The target is an N-acetyltransferase domain-containing protein from Bacillales, and the binder is a nanobody. The site combines target helices, strands and loops, with a mix of aromatic, aliphatic and charged side chains.

Target sequence, possibly a single domain of the protein: MNPILVDIPERIEGERIYLRTCKPGDGPMIYEAVMASLEELKPWMPWANMTQAEELTEANVRESFANFILRKDLRLNIMRKADDAFLGSTGLHRIDWDTRKFEIGYWVDSRYAKNGYVTEAVNLLTCFAFDELNANRIEIRVDTKNTASRRIPENNGFTLEGILRHDSYDSPGTALRSTCVYSKIR

Starting nanobody: EVQLVESGGGLVQPGRSLTLSCAASGFTFSDYIMTWYRQAPGKQRELVAFISSAGAAYADSVKGRFTISRDNAKNSIYLQMNSLRPEDTALYYCAAQLNTFYSINNRIDYWGQGTQVTVSS

Backbone model:
Amino acid sequence: MNPILVDIPERIEGERIYLRTCKPGDGPMIYEAVMASLEELKPWMPWANMTQAEELTEANVRESFANFILRKDLRLNIMRKADDAFLGSTGLHRIDWDTRKFEIGYWVDSRYAKNGYVTEAVNLLTCFAFDELNANRIEIRVDTKNTASRRIPENNGFTLEGILRHDSYDSPGTALRSTCVYSKIR
Amino acid sequence: EVQLVESGGGLVQPGRSLTLSCAASGFTFSDYIMTWYRQAPGKQRELVAFISSAGAAYADSVKGRFTISRDNAKNSIYLQMNSLRPEDTALYYCAAQLNTFYSINNRIDYWGQGTQVTVSS
Repeated sequence: MNPILVDIPERIEGERIYLRTCKPGDGPMIYEAVMASLEELKPWMPWANMTQAEELTEANVRESFANFILRKDLRLNIMRKADDAFLGSTGLHRIDWDTRKFEIGYWVDSRYAKNGYVTEAVNLLTCFAFDELNANRIEIRVDTKNTASRRIPENNGFTLEGILRHDSYDSPGTALRSTCVYSKIR
Repeated sequence: EVQLVESGGGLVQPGRSLTLSCAASGFTFSDYIMTWYRQAPGKQRELVAFISSAGAAYADSVKGRFTISRDNAKNSIYLQMNSLRPEDTALYYCAAQLNTFYSINNRIDYWGQGTQVTVSS
């Protein structure tokens, strides 16, 4: 299968949210959400520790848009249906199109946390990957210490396949970490 | 067959400069955050500098003295180290991490073998 020829809709509808591709011009909206959430993101997201500027966020958006078209990385905005508020990001990454294996990641704007939006987004994206991308395996891999992020696969009925003890250094590269491996298969 | 190969280490006197290089192969270089780490004997590995397409960041201990740069055409990063001090003595590692902005699996995907920097009179 040639991944660039795979049709992917611009928008995936859920109950309270929809997922849509990242587009040129989204930078200011996302920048505001990042700045509101910076302290919550820094422990887990290396990019949150880098210089933040609106034009850098827009550049990142445009790179993500290009990577989506190339099917290298399928970044999606989580949007609230009621008012089109930006709630956070999700997507499919570390994609193996030959085995049809996908890894899900996510973060939520801290101002909208604890409303079940990421759980809904991950459920929606999981169903999309199985039904429309013919996924064989969907993974969520997360640091054992990141308890907030672990709740998402747990709430979505993923199987905890195991914990890879001290399997790599953490993102700052200063301490060994252990990784939970959650999956769904079809 | 991913490779990250550091070079440019050596013995230098305090106050002098060195430039480290890291050449990458076996992956799509532009998709990765590239990082320098260092580890002195008996100490924990520590971050020195990051670089992505969006910019660079530095550990407080090296700000103003070290500069990271990136050349996507040569699949390489560099670390310019000025005003070197004895406490900069360490094995310096290049590392690569897939550059996504929604990943919760923020592990280092690839490590180099390291290049030794020794700052001593």

Residues are numbered sequentially along each chain, not by an antibody scheme. All structures and binding changes here are computed predictions, not laboratory measurements.

At the start, the nanobody's CDR2 loop meets target Met50 and Glu63, while its CDR3 loop reaches across the target's strands and contacts Arg94 beside them. Each candidate adds mutations to the running best, initially the starting nanobody, and they carry forward only if predicted binding improves.

## Candidate 1: D31R

D31R, in CDR1, leaves expected binding about the same. Asp31 only grazes target Asn67 and Lys72, whereas arginine rests against Lys72 and hydrogen-bonds to its backbone. Binder Phe101 loses a backbone hydrogen bond to target Trp107, which may offset the gain.

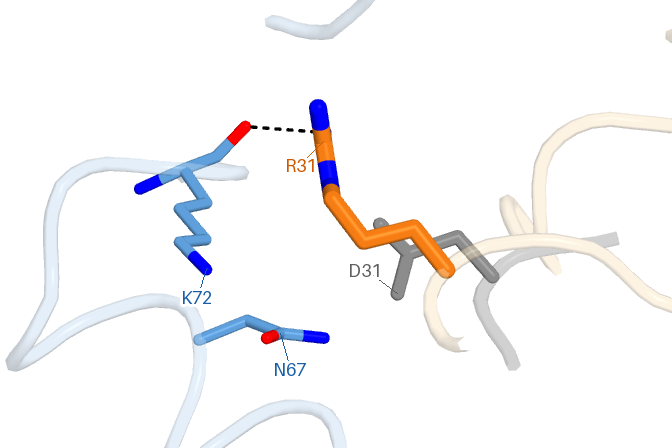
D31R near target Asn67 and Lys72, with the old side chain gray, the new one orange and target residues blue. Dashes in these pictures mark polar contacts in a single prediction; the discussion ignores those that don't recur across predictions.

## Candidate 2: N99L

With N99L in CDR3, the nanobody is expected to be a stronger binder and becomes the running best. Asn99 has no stable contact, while leucine brushes target Glu63, Asn67 and Asp73. The pose shifts, giving up some contacts but bringing binder Gln44, Leu47 and Phe50 against target Thr174, Met50 and Trp47, respectively. This repositioning may matter more than leucine's own light contacts.

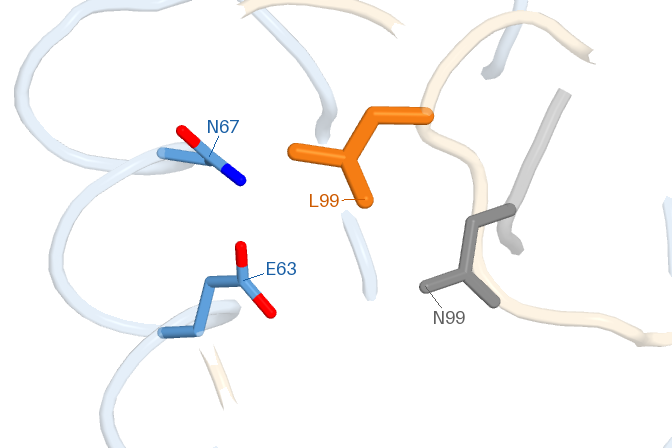
N99L with target Glu63 and Asn67.

## Candidate 3: N106T and D109Y

The CDR3 pair N106T and D109Y is expected to give a much weaker binder. Position 106 stays against target Pro46 but loses its backbone hydrogen bond to Arg177. Tyr109 contacts and hydrogen-bonds to target Arg94, but a neutral ring cannot replace aspartate's salt bridge. Either loss could contribute.

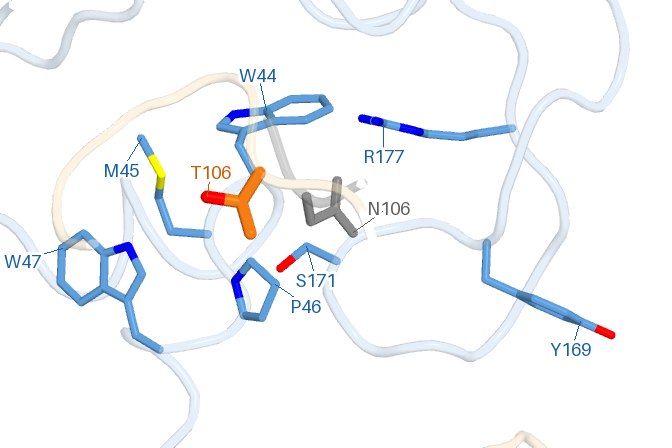
N106T with target Trp44, Pro46, Trp47 and Arg177.

## Candidate 4: G55A

G55A, in CDR2, yields a stronger predicted binder and joins N99L in the running best. Gly55 skims target Leu56; alanine also lightly reaches Ala59 and Asn60, although binder Ala54 loses its packing there on Asn60. The added methyl may fit this helical surface or restrain the loop.

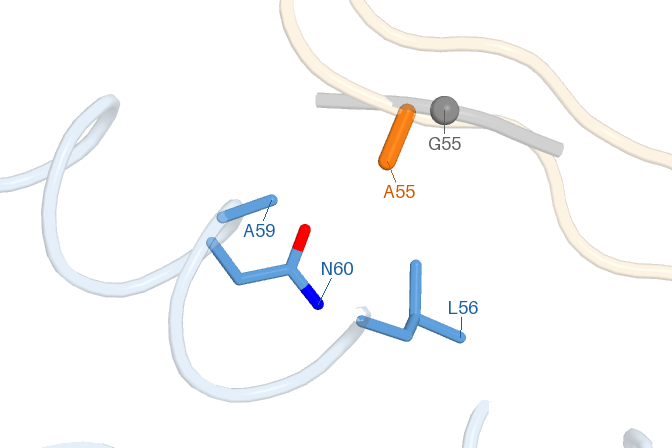
G55A with target Leu56, Ala59 and Asn60.

## Candidate 5: Y58L and Y102W

Combining Y58L in CDR2 with Y102W in CDR3 makes little predicted difference. Position 58 bonds to target Thr51 through its backbone, which leucine preserves. Trp102 keeps tyrosine's packing against target Trp47 and Asn60, but not its Arg75 contact or hydrogen bond to Asn60. The larger ring gains no new partner.

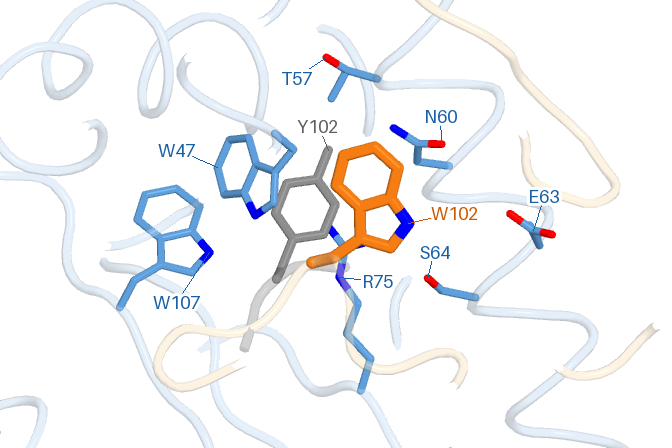
Y102W with target Trp47, Asn60 and Arg75.

## Candidate 6: F101Y

The CDR3 mutation F101Y is expected to give an equally good binder. Phe101 makes only glancing contact with target Trp47, Asn60 and Glu63, and tyrosine with Trp47 alone. Its hydroxyl finds no hydrogen bond on the target.

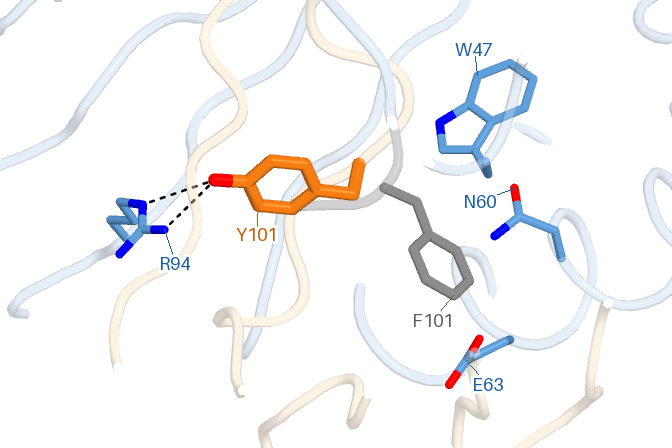
F101Y with target Trp47, Asn60 and Glu63.

## Candidate 7: A56P and R107D

A56P in CDR2 and R107D in CDR3 together weaken predicted binding. Position 56 hardly meets target Leu56 either way. Arg107 lies against target Arg94 and Arg141 despite their like charge, and forms a salt bridge with Glu103. Aspartate bridges to target Arg177 instead, but sits near acidic Glu103 and Asp167. That repulsion may hurt, as may proline's backbone constraint.

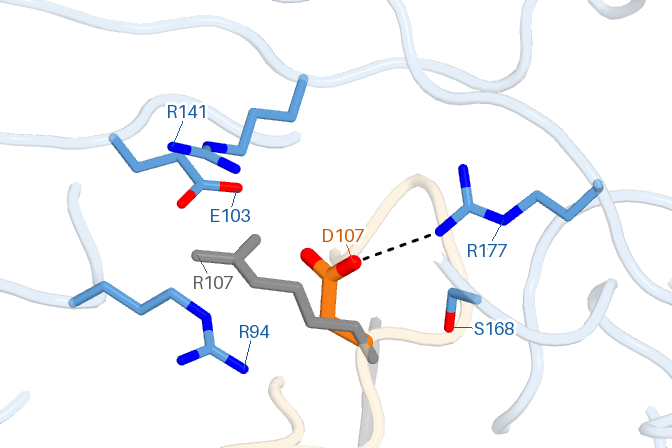
R107D with target Arg94, Glu103, Arg141 and Arg177.

## Candidate 8: I104D

The candidate carrying I104D in CDR3 is expected to be a weaker binder. Isoleucine lies against target Met45 and Gly105; aspartate hydrogen-bonds to target His93 and the backbones of Thr90 and Tyr106. Meanwhile, binder Asn105 and Asn106 lose their bonds to target Arg141 and Arg177. The new bonds probably cannot repay those losses and the cost of stripping water from a charge.

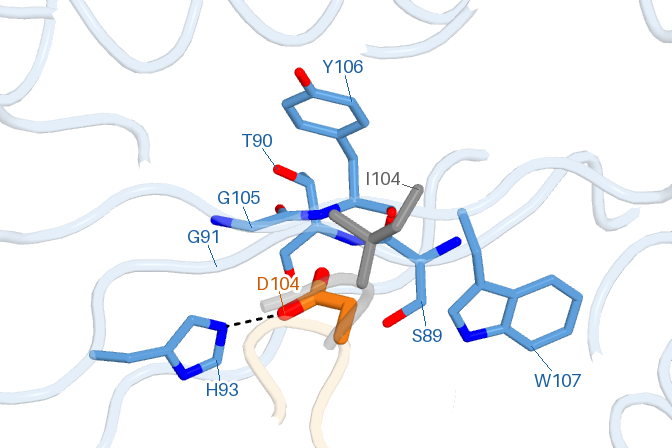
I104D, with the old binder laid onto the new pose, near target Thr90, His93, Gly105 and Tyr106.

## Candidate 9: D109N

From D109N, in CDR3, a weaker binder is expected. Asparagine is about aspartate's size but uncharged, and the salt bridge to target Arg94 disappears with nothing in its place. Binder contacts with target Arg141 and Arg177 also drop away. So small a substitution suggests that the charge itself matters.

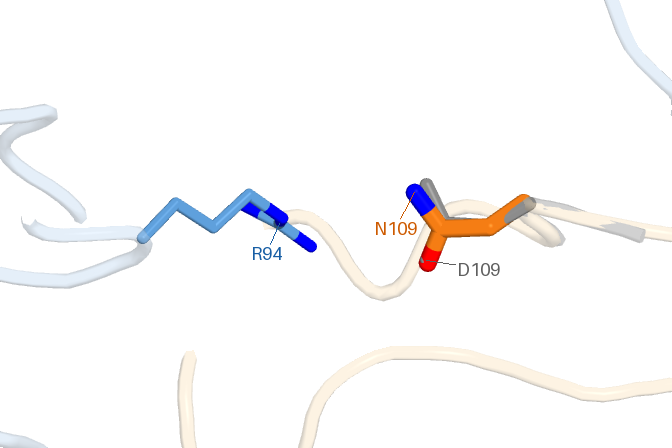
D109N with target Arg94.

## Candidate 10: A55S

Expected binding holds steady with A55S in CDR2. Serine exchanges alanine's light helix contacts for a hydrogen bond to target Asn60, which may be worth little more than the bonds to water it replaces.

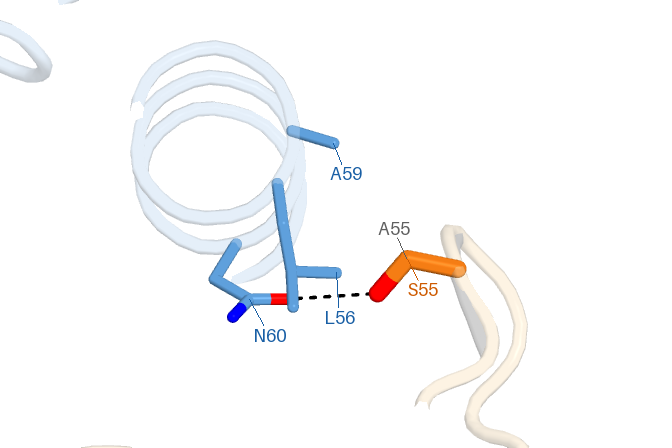
A55S with target Leu56, Ala59 and Asn60.

## Candidate 11: S53R

S53R, in CDR2, is expected to make neither a stronger nor a weaker binder. The backbone hydrogen bond to target Glu63 survives, but serine's side-chain bond goes. Arginine forms no salt bridge with that glutamate and sits near the target's positive Lys72.

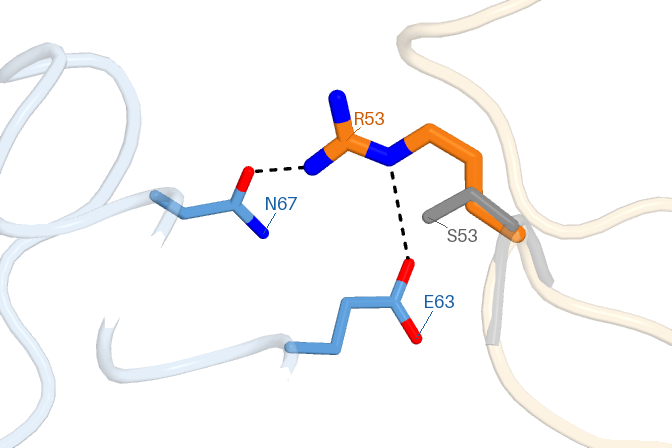
S53R with target Glu63 and Asn67.

## Candidate 12: S53N and N106P

S53N in CDR2 plus N106P in CDR3 is expected to give a stronger binder, and both enter the running best. Asn53 keeps serine's bonds to target Glu63, while Pro106 retains the contacts with target Pro46 and Arg177. Binder Ala54 gains a backbone bond to target Glu63, and binder Thr100 and Tyr102 hydrogen-bond to target Asp73, with the tyrosine leaving Asn60. Proline may help organize CDR3, but neither mutation can be credited alone.

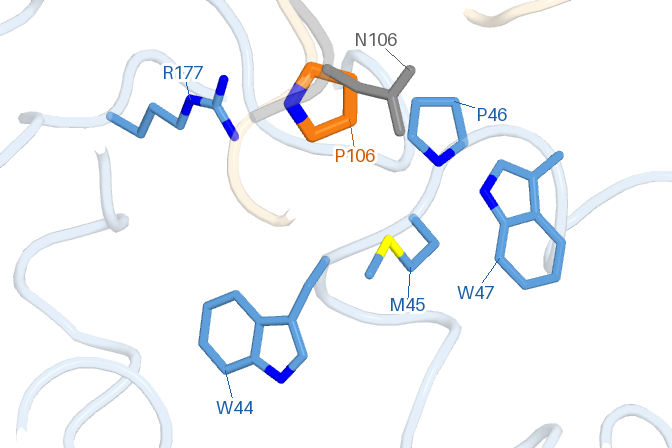
N106P with target Trp44, Pro46 and Arg177.

## Candidate 13: F50V and Y58D

With F50V and Y58D in CDR2, the expectation is a weaker binder. Phe50 spans target Trp47 and Met50, whereas the smaller valine reaches only Met50. Asp58 keeps the backbone bonds to target Thr51 and adds a side-chain bond. Lost aromatic packing is a plausible cause, though the pair is not separated.

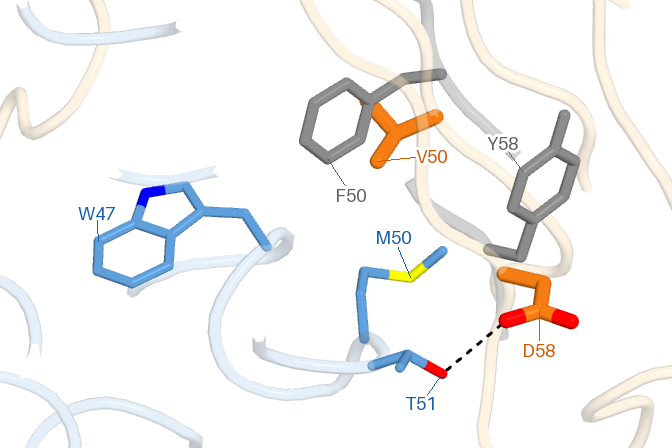
F50V and Y58D with target Trp47, Met50 and Thr51.

## Candidate 14: S52T and F101E

Pairing S52T in CDR2 with F101E in CDR3 lowers predicted binding. Threonine preserves serine's hydrogen bond to target Glu63. Position 101 trades packing against target Asn60 for His93. A new negative charge may be unwelcome around target Glu63 and Asp73, though threonine could also contribute.

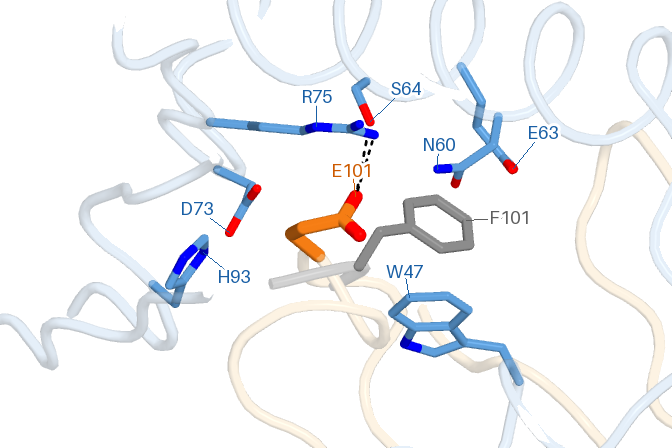
F101E with target Asn60, Glu63, Asp73 and His93.

## Candidate 15: N53K and N105Y

N53K in CDR2 and N105Y in CDR3 are expected to give a comparable binder. Lys53 keeps only the backbone bond to target Glu63 and approaches the like charge of Lys72. Tyr105 retains asparagine's contacts with target Arg141 and Arg177 and extends to Val142, Asp143 and Thr179. The effects could cancel, or both could be small.

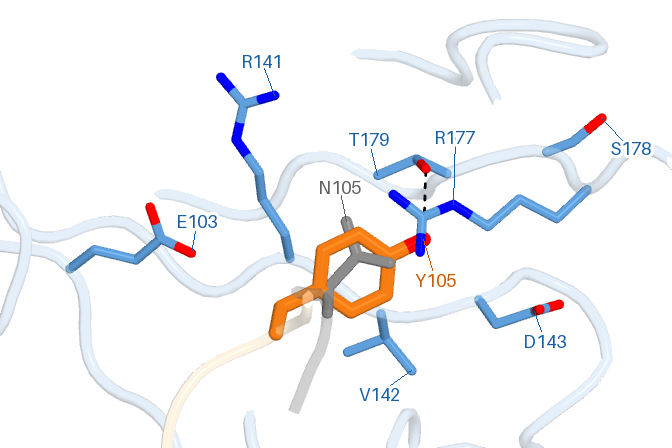
N105Y with target Arg141, Val142, Asp143, Arg177 and Thr179.

## Candidate 16: F101Y

On the present running best, F101Y leaves predicted binding essentially unchanged. Tyrosine keeps the ring against target Asn60 and adds a hydrogen bond to it. Bonds elsewhere to target Glu63 and Asp73 disappear, perhaps balancing the addition.

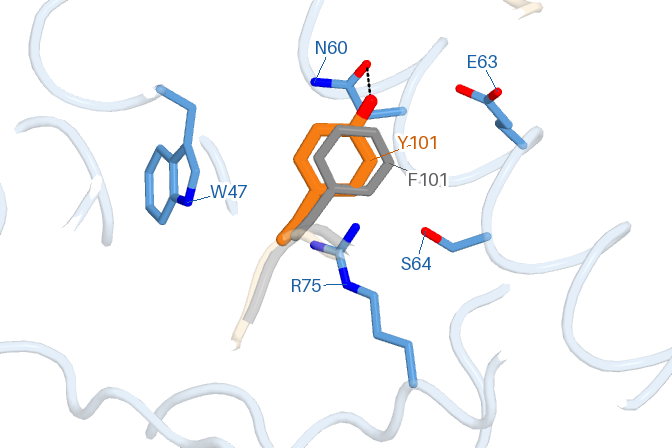
F101Y with target Trp47, Asn60 and Glu63.

## Candidate 17: N105Y

N105Y alone is expected to bind about as well as the running best. Tyrosine again covers more of the target strands than asparagine, while contacts with target Tyr169 and Glu63 are lost elsewhere. This suggests that both mutations in candidate 15 have little effect.

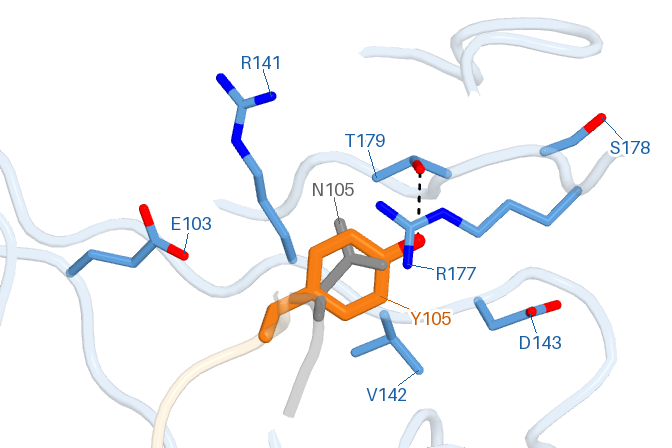
N105Y with target Arg141, Asp143, Arg177 and Thr179.

## Candidate 18: T100S

No real change in binding is expected from T100S in CDR3. Serine, like threonine, hydrogen-bonds to target Asp73 and rests against His93, so the methyl group appears dispensable.

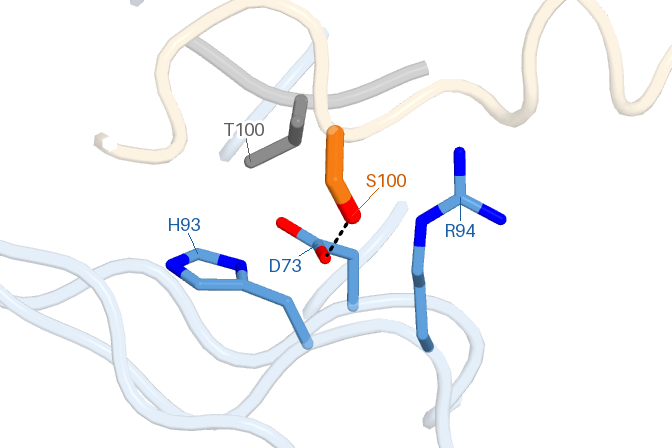
T100S with target Asp73, His93 and Arg94.

## The overall best design

Candidate 12, carrying S53N, G55A, N99L and N106P, is the overall best. It is expected to be a much stronger binder than the start, and its interface is modelled with confidence.

Final nanobody: EVQLVESGGGLVQPGRSLTLSCAASGFTFSDYIMTWYRQAPGKQRELVAFISNAAAAYADSVKGRFTISRDNAKNSIYLQMNSLRPEDTALYYCAAQLLTFYSINPRIDYWGQGTQVTVSS

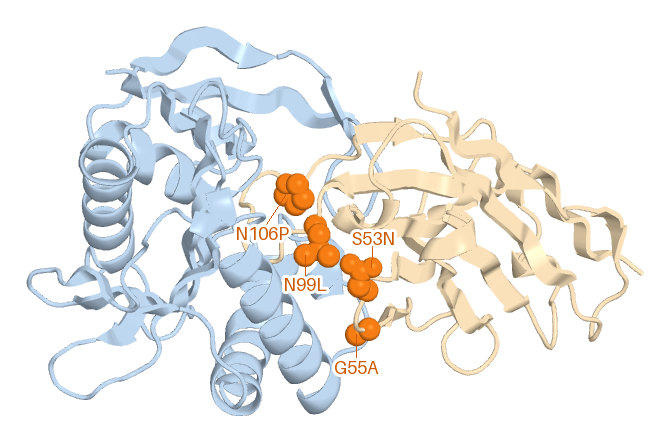
The final complex, with the target pale blue, the binder pale orange and side chains that differ from the start as orange spheres.

## What this target wants

In the binder's CDR2, the predictions favor an aromatic at 50 against target Trp47 and Met50, hydrogen-bonding side chains at 52 and 53 for target Glu63, and alanine or serine at 55. Position 53 also tolerates basic residues, and position 58 holds target Thr51 through its backbone.

In CDR3, they favor leucine at 99, a small hydroxyl side chain at 100, an aromatic at 101, hydrophobic isoleucine at 104 and proline at 106, the last tested only alongside Asn53. Binder Tyr102 lies across the target strands in the final model, while binder Arg107 and Asp109 pair with target Glu103 and Arg94.

The predictions argue against removing the charge at binder position 109 or losing the backbone bond to target Arg177. New acidic residues at binder positions 58, 101, 104 and 107 all accompany weaker predicted binding, though only I104D is tested alone. Extra contacts at one position are favored less than changes that keep the rest of the interface engaged.